# Designing a minibinder for an M48B family peptidase

A histidine sits at the heart of this binding site, the first of the HExxH motif characteristic of zinc peptidases. It belongs to our target, an M48B family peptidase from Gammaproteobacteria, which faces a helical minibinder of 93 residues. All structures and binding effects here are model predictions, and experiments might show something different.

Target sequence: MDSGNQVASKSSKYGKRLAKIAKALGNNINGTPVNYKVYMTSDVNAWAMANGCVRVYSGLMDMMNDNEIEGVLGHELGHVALGTRWLK

Starting binder: NLIEYLLSGNYSWATIMRELGATPRQFRIVMSKHGSSFKDVFEEIIELAEILEEDPDDEDAQERLEDAVEKQRELERSFLEDLIELVEKERLQ

A model of the two together, with the target as the first chain:
């Protein structure tokens, strides 16, 4: 569901920050792979889907430190974990 | 109402901010307070989900998972209450 959004490259500062955050949070939840991407937009947003898609906007990353982003995504990933349990 | 939306698993933080009239700065301030707790509860949930994948009839793990879900709901409520309070405080100034 990335149509209409420019995705930050993995080598960009945003991609590198997200890779570090993803390592701290994990990329597999109960058998469901988690796919992290940064959307290049000044808007402040993040979201996740029960299928493991996690998206963070560069506008949010510009205003938050890594621990704060981990909190935002930790909440999202709590819902992914609960959703994978129900979807099994 | 917003708690139910948060539990749906298909929401965005922008929707939460819009519904509450919160600015991104206000959102950050409150997330700085609550973020480590959200991460801790997430880690607890995935640990328990893994236990239950191996043994779905583990009653201790079932109870602990129910408790963790309630913890997440309480954190979400506390987060929203703090955000609402901050929005109201700054609107009156």
């Amino acid at each position: 569901m990335d149509s209409g959004n420019q995705v930050a490259s993995k080598s960009s500062k945003y991609g590198k920050r997200l890779a570090k955050i993803a390592k701290a949070l994990g990329n597999n939840i109960n058998g469901t792979p988690v796919n992290y991407k940064v959307y290049m937009t000044s808007d402040v947003n993040a979201w996740a889907m029960a299928n493991g898609c996690v998206r963070v906007y560069s506008g949010l990353m510009d205003m938050m430190n890594d621990n704060e982003i981990e909190g935002v995504l930790g909440h999202e990933l709590g819902h992914v974990a609960l959703g994978t349990r129900w979807l099994k | 109402n917003l708690i139910e939306y948060l539990l749906s698993g298909n929401y965005s933080w922008a929707t939460i901010m819009r519904e509450l009239g919160a600015t991104p700065r206000q959102f950050r301030i409150v997330m700085s307070k609550h973020g480590s707790s959200f991460k801790d509860v997430f880690e607890e949930i995935i640990e328990l989900a893994e236990i239950l994948e191996e043994d779905p009839d583990d009653e201790d793990a079932q109870e602990r998972l129910e408790d963790a879900v309630e913890k997440q709901r309480e954190l979400e409520r506390s987060f929203l209450e703090d955000l609402i309070e901050l929005v109201e405080k700054e609107r009156l100034q």

Each variant is built on, and compared with, the best design so far: the incumbent.

## p.Ser32Ala

Given p.Ser32Ala, the binder will likely bind about as well as before. Ser32, in its third helix, hydrogen-bonds to target Glu68, while alanine only rests against it. Binder Tyr11 also loses touch with target His75 and His79. The serine's hydrogen bond seems dispensable, but the starting design stays.

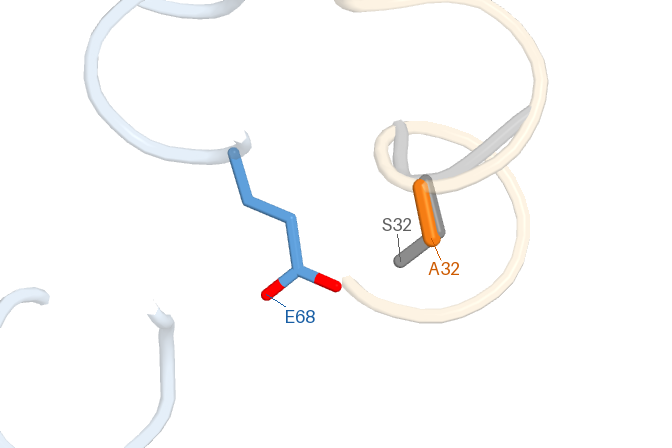
p.Ser32Ala beside target Glu68, with the old side chain gray, the new one orange and the target blue. Throughout, dashed lines are the polar contacts of just the one model drawn; the text counts only contacts that most of the models share.

## p.Phe42Arg

The binder with p.Phe42Arg is predicted to fall far short of the incumbent and is dropped. Phe42, in helix 3, lies against target Leu25, Ile29, Gly74, Leu77 and Gly78. With arginine, no reliable binding arrangement emerges, probably because this nonpolar patch offers little to compensate for burying a charge.

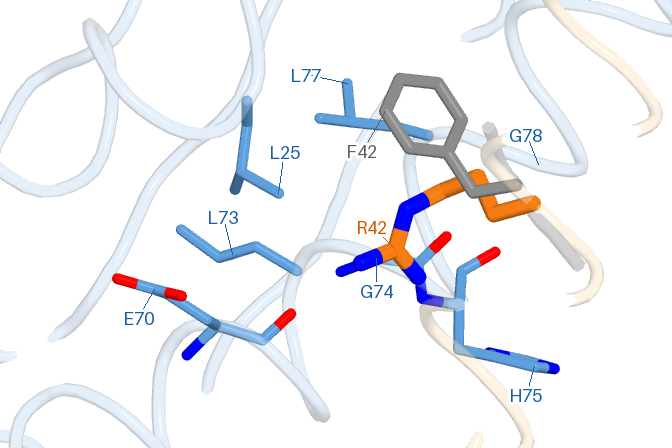
p.Phe42Arg laid onto the earlier design's pose, near target Leu25, Glu70, Gly74 and Leu77.

## p.Leu6Val/p.Phe42Leu

With p.Leu6Val/p.Phe42Leu, predicted binding is greatly diminished, and the pair is discarded. The binder cannot be placed with confidence. Its Leu6, in helix 1, only grazes target His79 in the incumbent, so suspicion falls on losing the broad Phe42 ring, though neither mutation is tested alone.

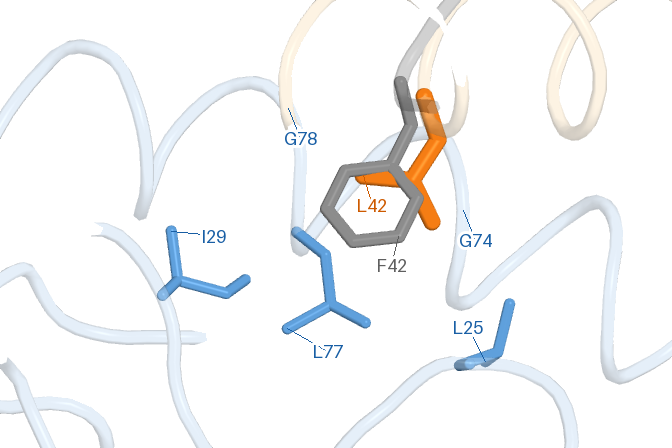
p.Phe42Leu among target Leu25, Ile29, Gly74, Leu77 and Gly78.

## p.Leu6Met

In the model, p.Leu6Met performs on par with the incumbent, which stays. Methionine reaches target His75, and its backbone hydrogen-bonds to His79, which leucine only brushes. Target His79 also gains a hydrogen bond from binder Gln72 but loses contact with binder Tyr11, so the changes may offset each other.

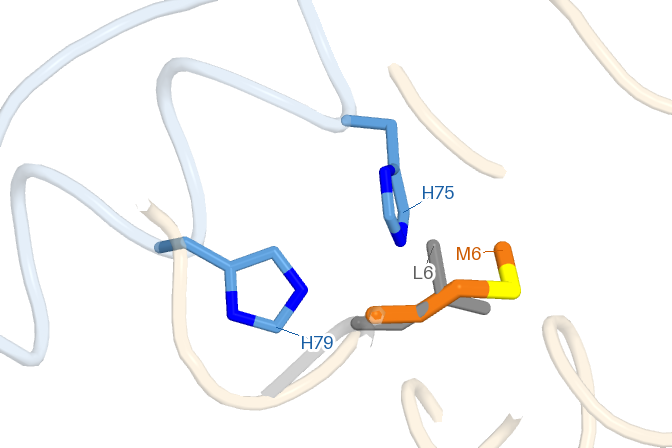
p.Leu6Met beside target His75 and His79.

## p.Ser12Thr

The p.Ser12Thr variant looks like a better binder in the prediction and becomes the incumbent. In the loop before helix 2, serine skims target Asn45, Ala46 and Trp47, whereas threonine skims only Asn45. Binder Tyr11 also lets go of target His75 and His79. These contacts do not explain the gain.

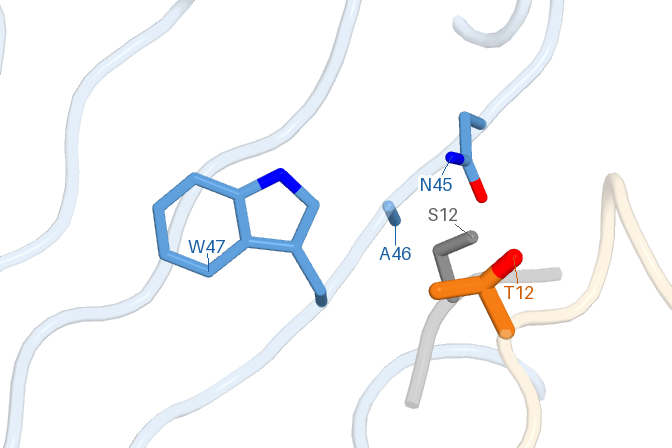
p.Ser12Thr near target Asn45, Ala46 and Trp47.

## p.Ser32Lys/p.Gln72Ser

If the binder receives p.Ser32Lys/p.Gln72Ser, it is expected to bind far worse, so neither is kept. Beforehand, its Ser32 hydrogen-bonds to target Glu68, and its Gln72, in helix 4, lightly touches the target's histidine-bearing helix. Afterwards, the complex is too uncertain to read. Lysine may be too bulky despite its complementary charge, but the effects cannot be separated.

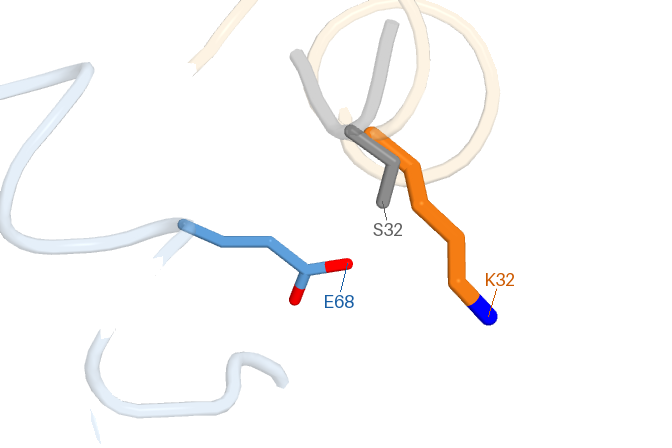
p.Ser32Lys beside target Glu68.

## p.Ser32Asp/p.Phe38Leu

The binder with p.Ser32Asp/p.Phe38Leu is computed to underperform the incumbent by a wide margin and is set aside. Again, no dependable complex forms. Aspartate could repel target Glu68, serine's partner, while leucine removes the helix 3 ring that leans on target His75. Either or both could be responsible.

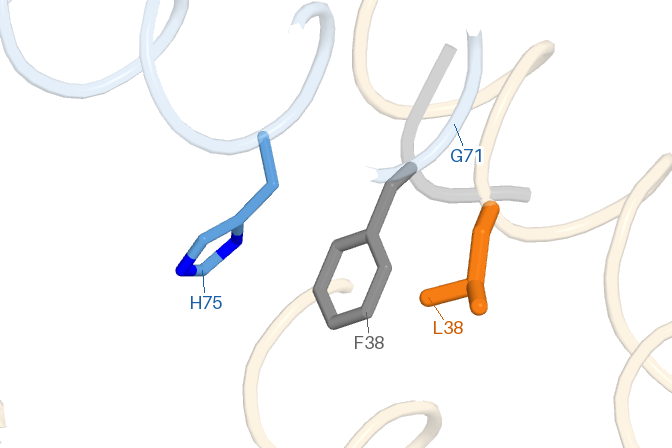
p.Phe38Leu near target Gly71 and His75.

## p.Phe27Tyr

With p.Phe27Tyr, modelled binding drops sharply, and the incumbent stands. Both rings reach from helix 3 to target Met64 and Val72, but in the variant binder Met17 loses target Val44. The added hydroxyl plausibly fits poorly in these greasy surroundings.

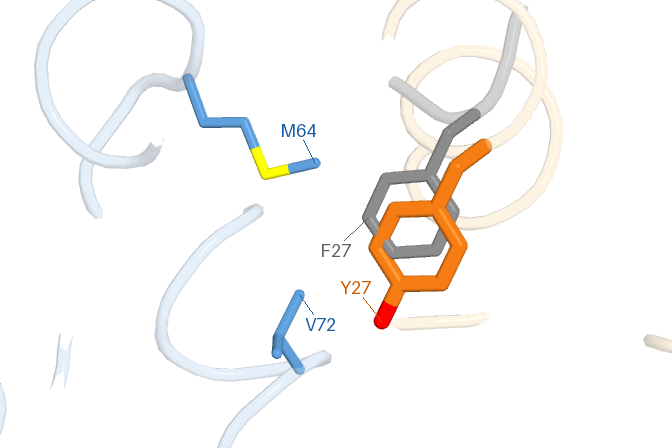
p.Phe27Tyr against target Met64 and Val72.

## p.Met17Ile

Against the target, p.Met17Ile is predicted to perform about like the incumbent and is not adopted. Methionine extends from helix 2 onto target Val44, which the shorter isoleucine hardly reaches. That contact appears expendable, so its loss probably does not explain the p.Phe27Tyr result.

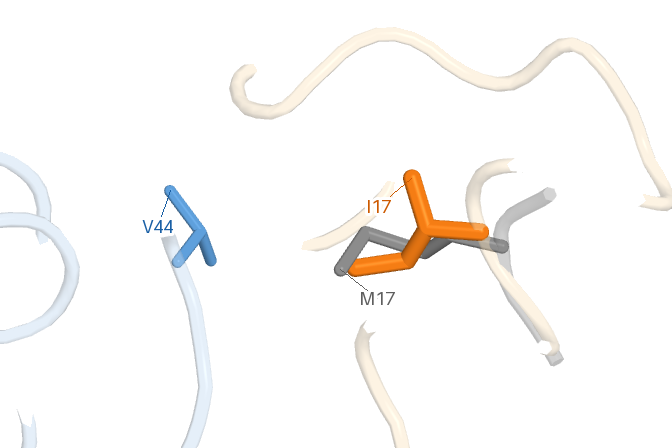
p.Met17Ile beside target Val44.

## p.Glu53Lys

The p.Glu53Lys variant looks neither better nor worse in the model, so glutamate stays. Reversing this helix 3 charge removes a salt bridge with target Arg85, and lysine finds no lasting partner. Binder Asn10 meets Arg85 instead. The bridge seems to contribute little.

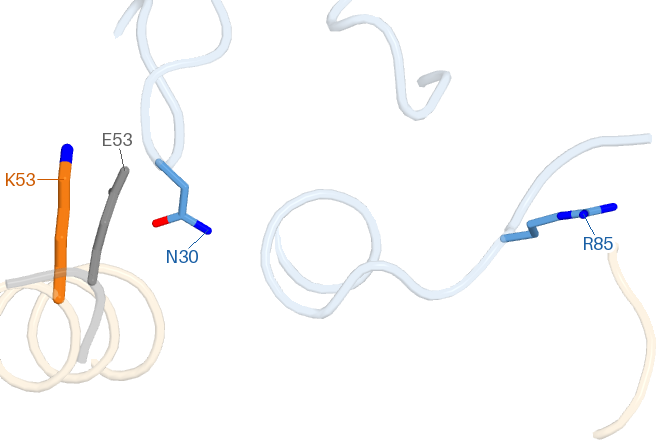
p.Glu53Lys near target Asn30 and Arg85.

## p.Ala49Tyr

Give the binder p.Ala49Tyr and it is expected to bind better, making this the new incumbent. Alanine, in helix 3, scarcely reaches target Asn30. Tyrosine settles against Asn30 and Ala81 and hydrogen-bonds to the Ala81 backbone, apparently filling unused space. Binder Phe42 also gains contact with target Ala81, and binder Gln72 hydrogen-bonds to the backbone of target His75.

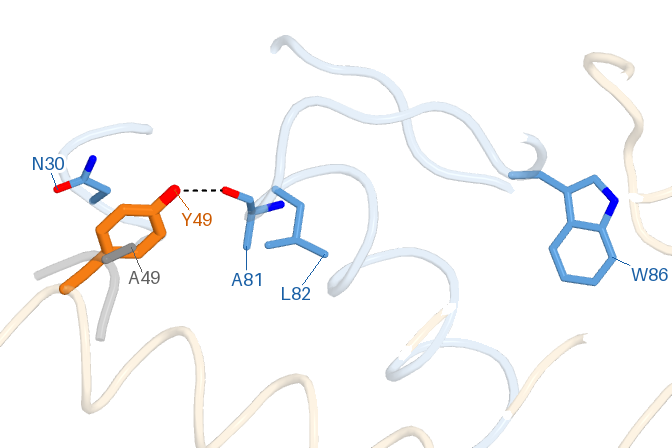
p.Ala49Tyr among target Asn30, Ala81, Leu82 and Trp86.

## p.Tyr11Ser/p.Arg28Lys

The binder with p.Tyr11Ser/p.Arg28Lys is predicted to outbind the incumbent and replaces it. Where the loop's tyrosine merely grazes target Trp86, serine nestles against it and makes a backbone hydrogen bond, perhaps because a smaller residue allows a closer approach. In helix 3, lysine keeps arginine's salt bridge with target Glu68, gives up contact with Met64 and hydrogen-bonds to the Met63 backbone. Neither mutation can be credited alone.

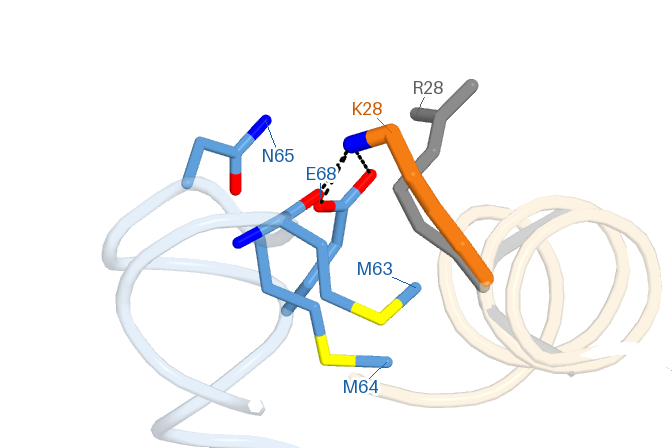
p.Arg28Lys near target Met63, Met64, Asn65 and Glu68.

## p.Phe42Tyr

With p.Phe42Tyr, computed binding is preserved, and the incumbent remains. Tyrosine keeps most of phenylalanine's nonpolar contacts, losing target Ala81 but hydrogen-bonding to the backbone of target Leu25. Alongside the arginine and leucine variants, this suggests that the aromatic ring is what matters.

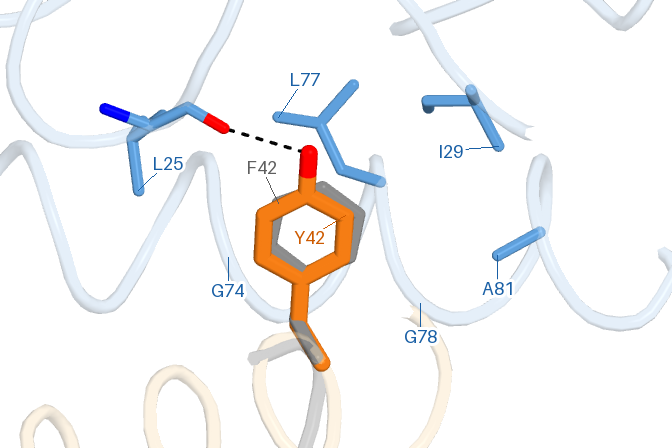
p.Phe42Tyr among target Leu25, Ile29, Leu77 and Ala81.

## p.Glu53Gln/p.Gln72Phe

In the prediction, p.Glu53Gln/p.Gln72Phe performs level with the incumbent and is left behind. Binder position 53 goes from no stable contact to brushing target Asn30. Phe72 trades glutamine's hydrogen bond for packing against target His75, Gly78, His79 and Leu82. Binder Gly9 and Trp13 gain hydrogen bonds, but Phe42 loses target Gly74, Gly78 and Ala81, possibly cancelling any benefit.

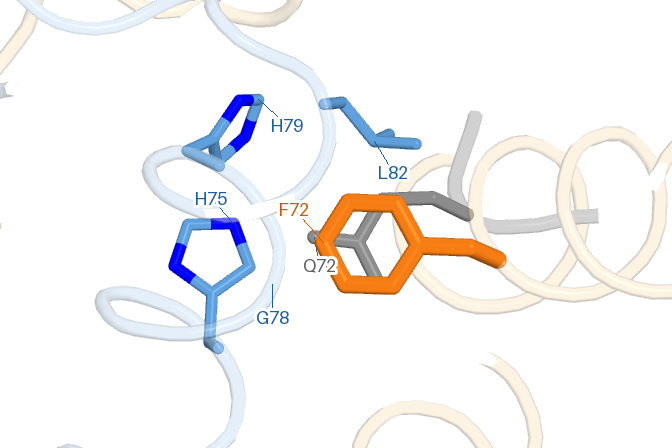
p.Gln72Phe against target His75, Gly78, His79 and Leu82.

## p.Asn10Asp/p.Phe42Tyr

The p.Asn10Asp/p.Phe42Tyr variant looks no stronger or weaker in the model, so the incumbent holds. The binder's loop residue 10 loses a faint contact with target Arg85, and aspartate forms no salt bridge there. Tyr42 again exchanges target Ala81 for a hydrogen bond to the Leu25 backbone.

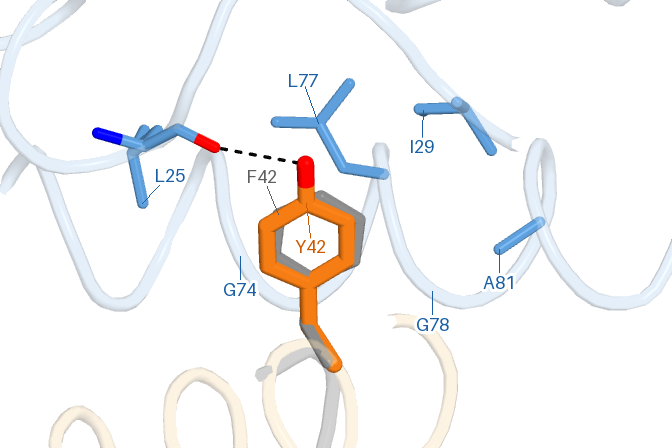
p.Phe42Tyr near target Leu25, Ile29, Gly74, Gly78 and Ala81.

## p.Lys39Gly

Given p.Lys39Gly, the binder is expected to bind worse, so lysine stays. This helix 3 residue lies against target Leu25 and forms a salt bridge with Glu70. Glycine does neither, and binder Glu43 now sits near target Glu70. Lost attraction, new repulsion and a more flexible helix could all contribute.

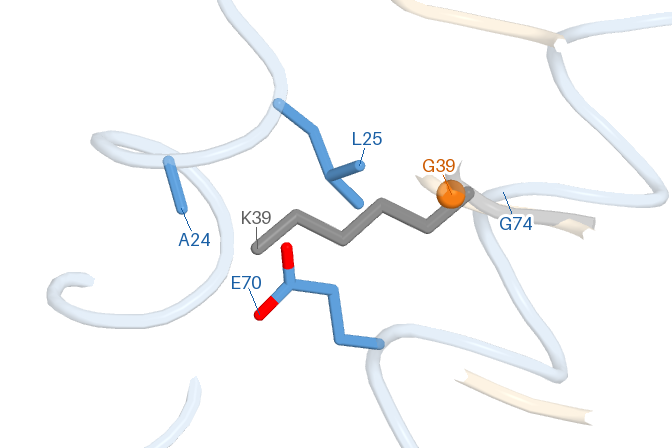
p.Lys39Gly near target Ala24, Leu25, Glu70 and Gly74.

## p.Glu76Lys

Against the target, p.Glu76Lys is modelled to perform on par with the incumbent and is not carried forward. The binder's Glu76, in helix 4, hydrogen-bonds to target His75 and His79 and touches Trp86. Lysine retains only packing against His75, though new contacts from binder Trp13, Phe38 and Gln72 may compensate.

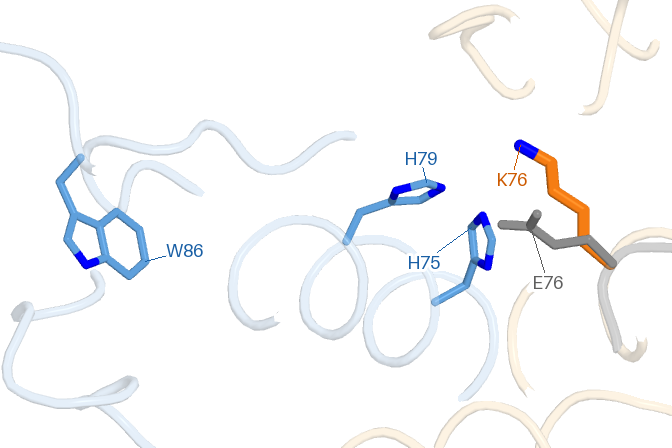
p.Glu76Lys beside target His75, His79 and Trp86.

## p.Pro24Ile

The binder with p.Pro24Ile is predicted to underperform the incumbent and is dropped. Proline, early in helix 3, rests on target Val44, while isoleucine contacts Met63 and Met64 instead. It may displace its neighbours: binder Met17, Lys28 and Met31 lose their packing against target Val44, Met63 and Met64, respectively.

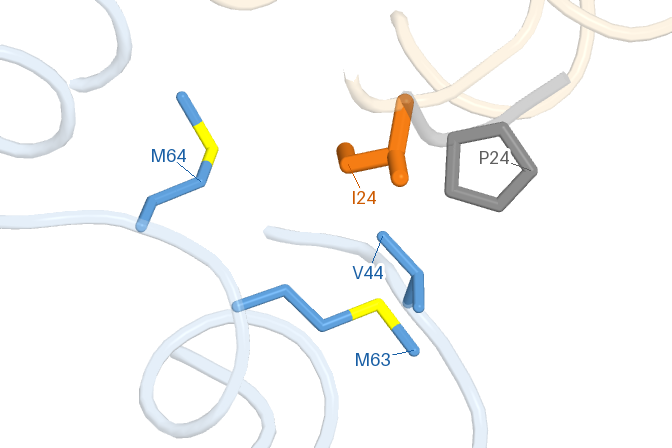
p.Pro24Ile near target Val44, Met63 and Met64.

## The resulting design

The best design carries p.Tyr11Ser/p.Ser12Thr/p.Arg28Lys/p.Ala49Tyr. It is predicted to bind far better than the starting binder, with a confidently modelled interface.

Final binder: NLIEYLLSGNSTWATIMRELGATPRQFKIVMSKHGSSFKDVFEEIIELYEILEEDPDDEDAQERLEDAVEKQRELERSFLEDLIELVEKERLQ

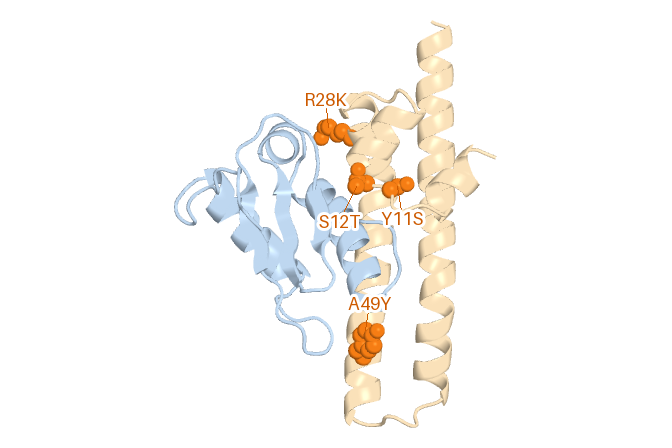
The final complex, with the target pale blue, the binder pale orange and the mutated side chains as orange spheres.

## What this target wants

The predictions favor an interface carried by the binder's third helix. Position 42 suits phenylalanine or tyrosine over the nonpolar patch around target Leu25 and Leu77, and tyrosine at 49 extends the contact to target Asn30 and Ala81. Position 27 prefers phenylalanine against target Met64 and Val72. Positive side chains at 28 and 39 pair with target Glu68 and Glu70, and proline is favored over isoleucine at 24. In the binder's loop, threonine at 12 helps, as does serine at 11 when combined with lysine at 28.

The predictions argue against arginine at 42, tyrosine at 27 and glycine at 39. Charged residues at 32 and leucine at 38 or 42 also look risky, though that evidence comes from paired mutations, so a small residue at 32 and both aromatic rings are the safer choices. Extra contacts from positions 6 and 72 bring no clear predicted gain, so weigh each new contact against what its neighbours give up.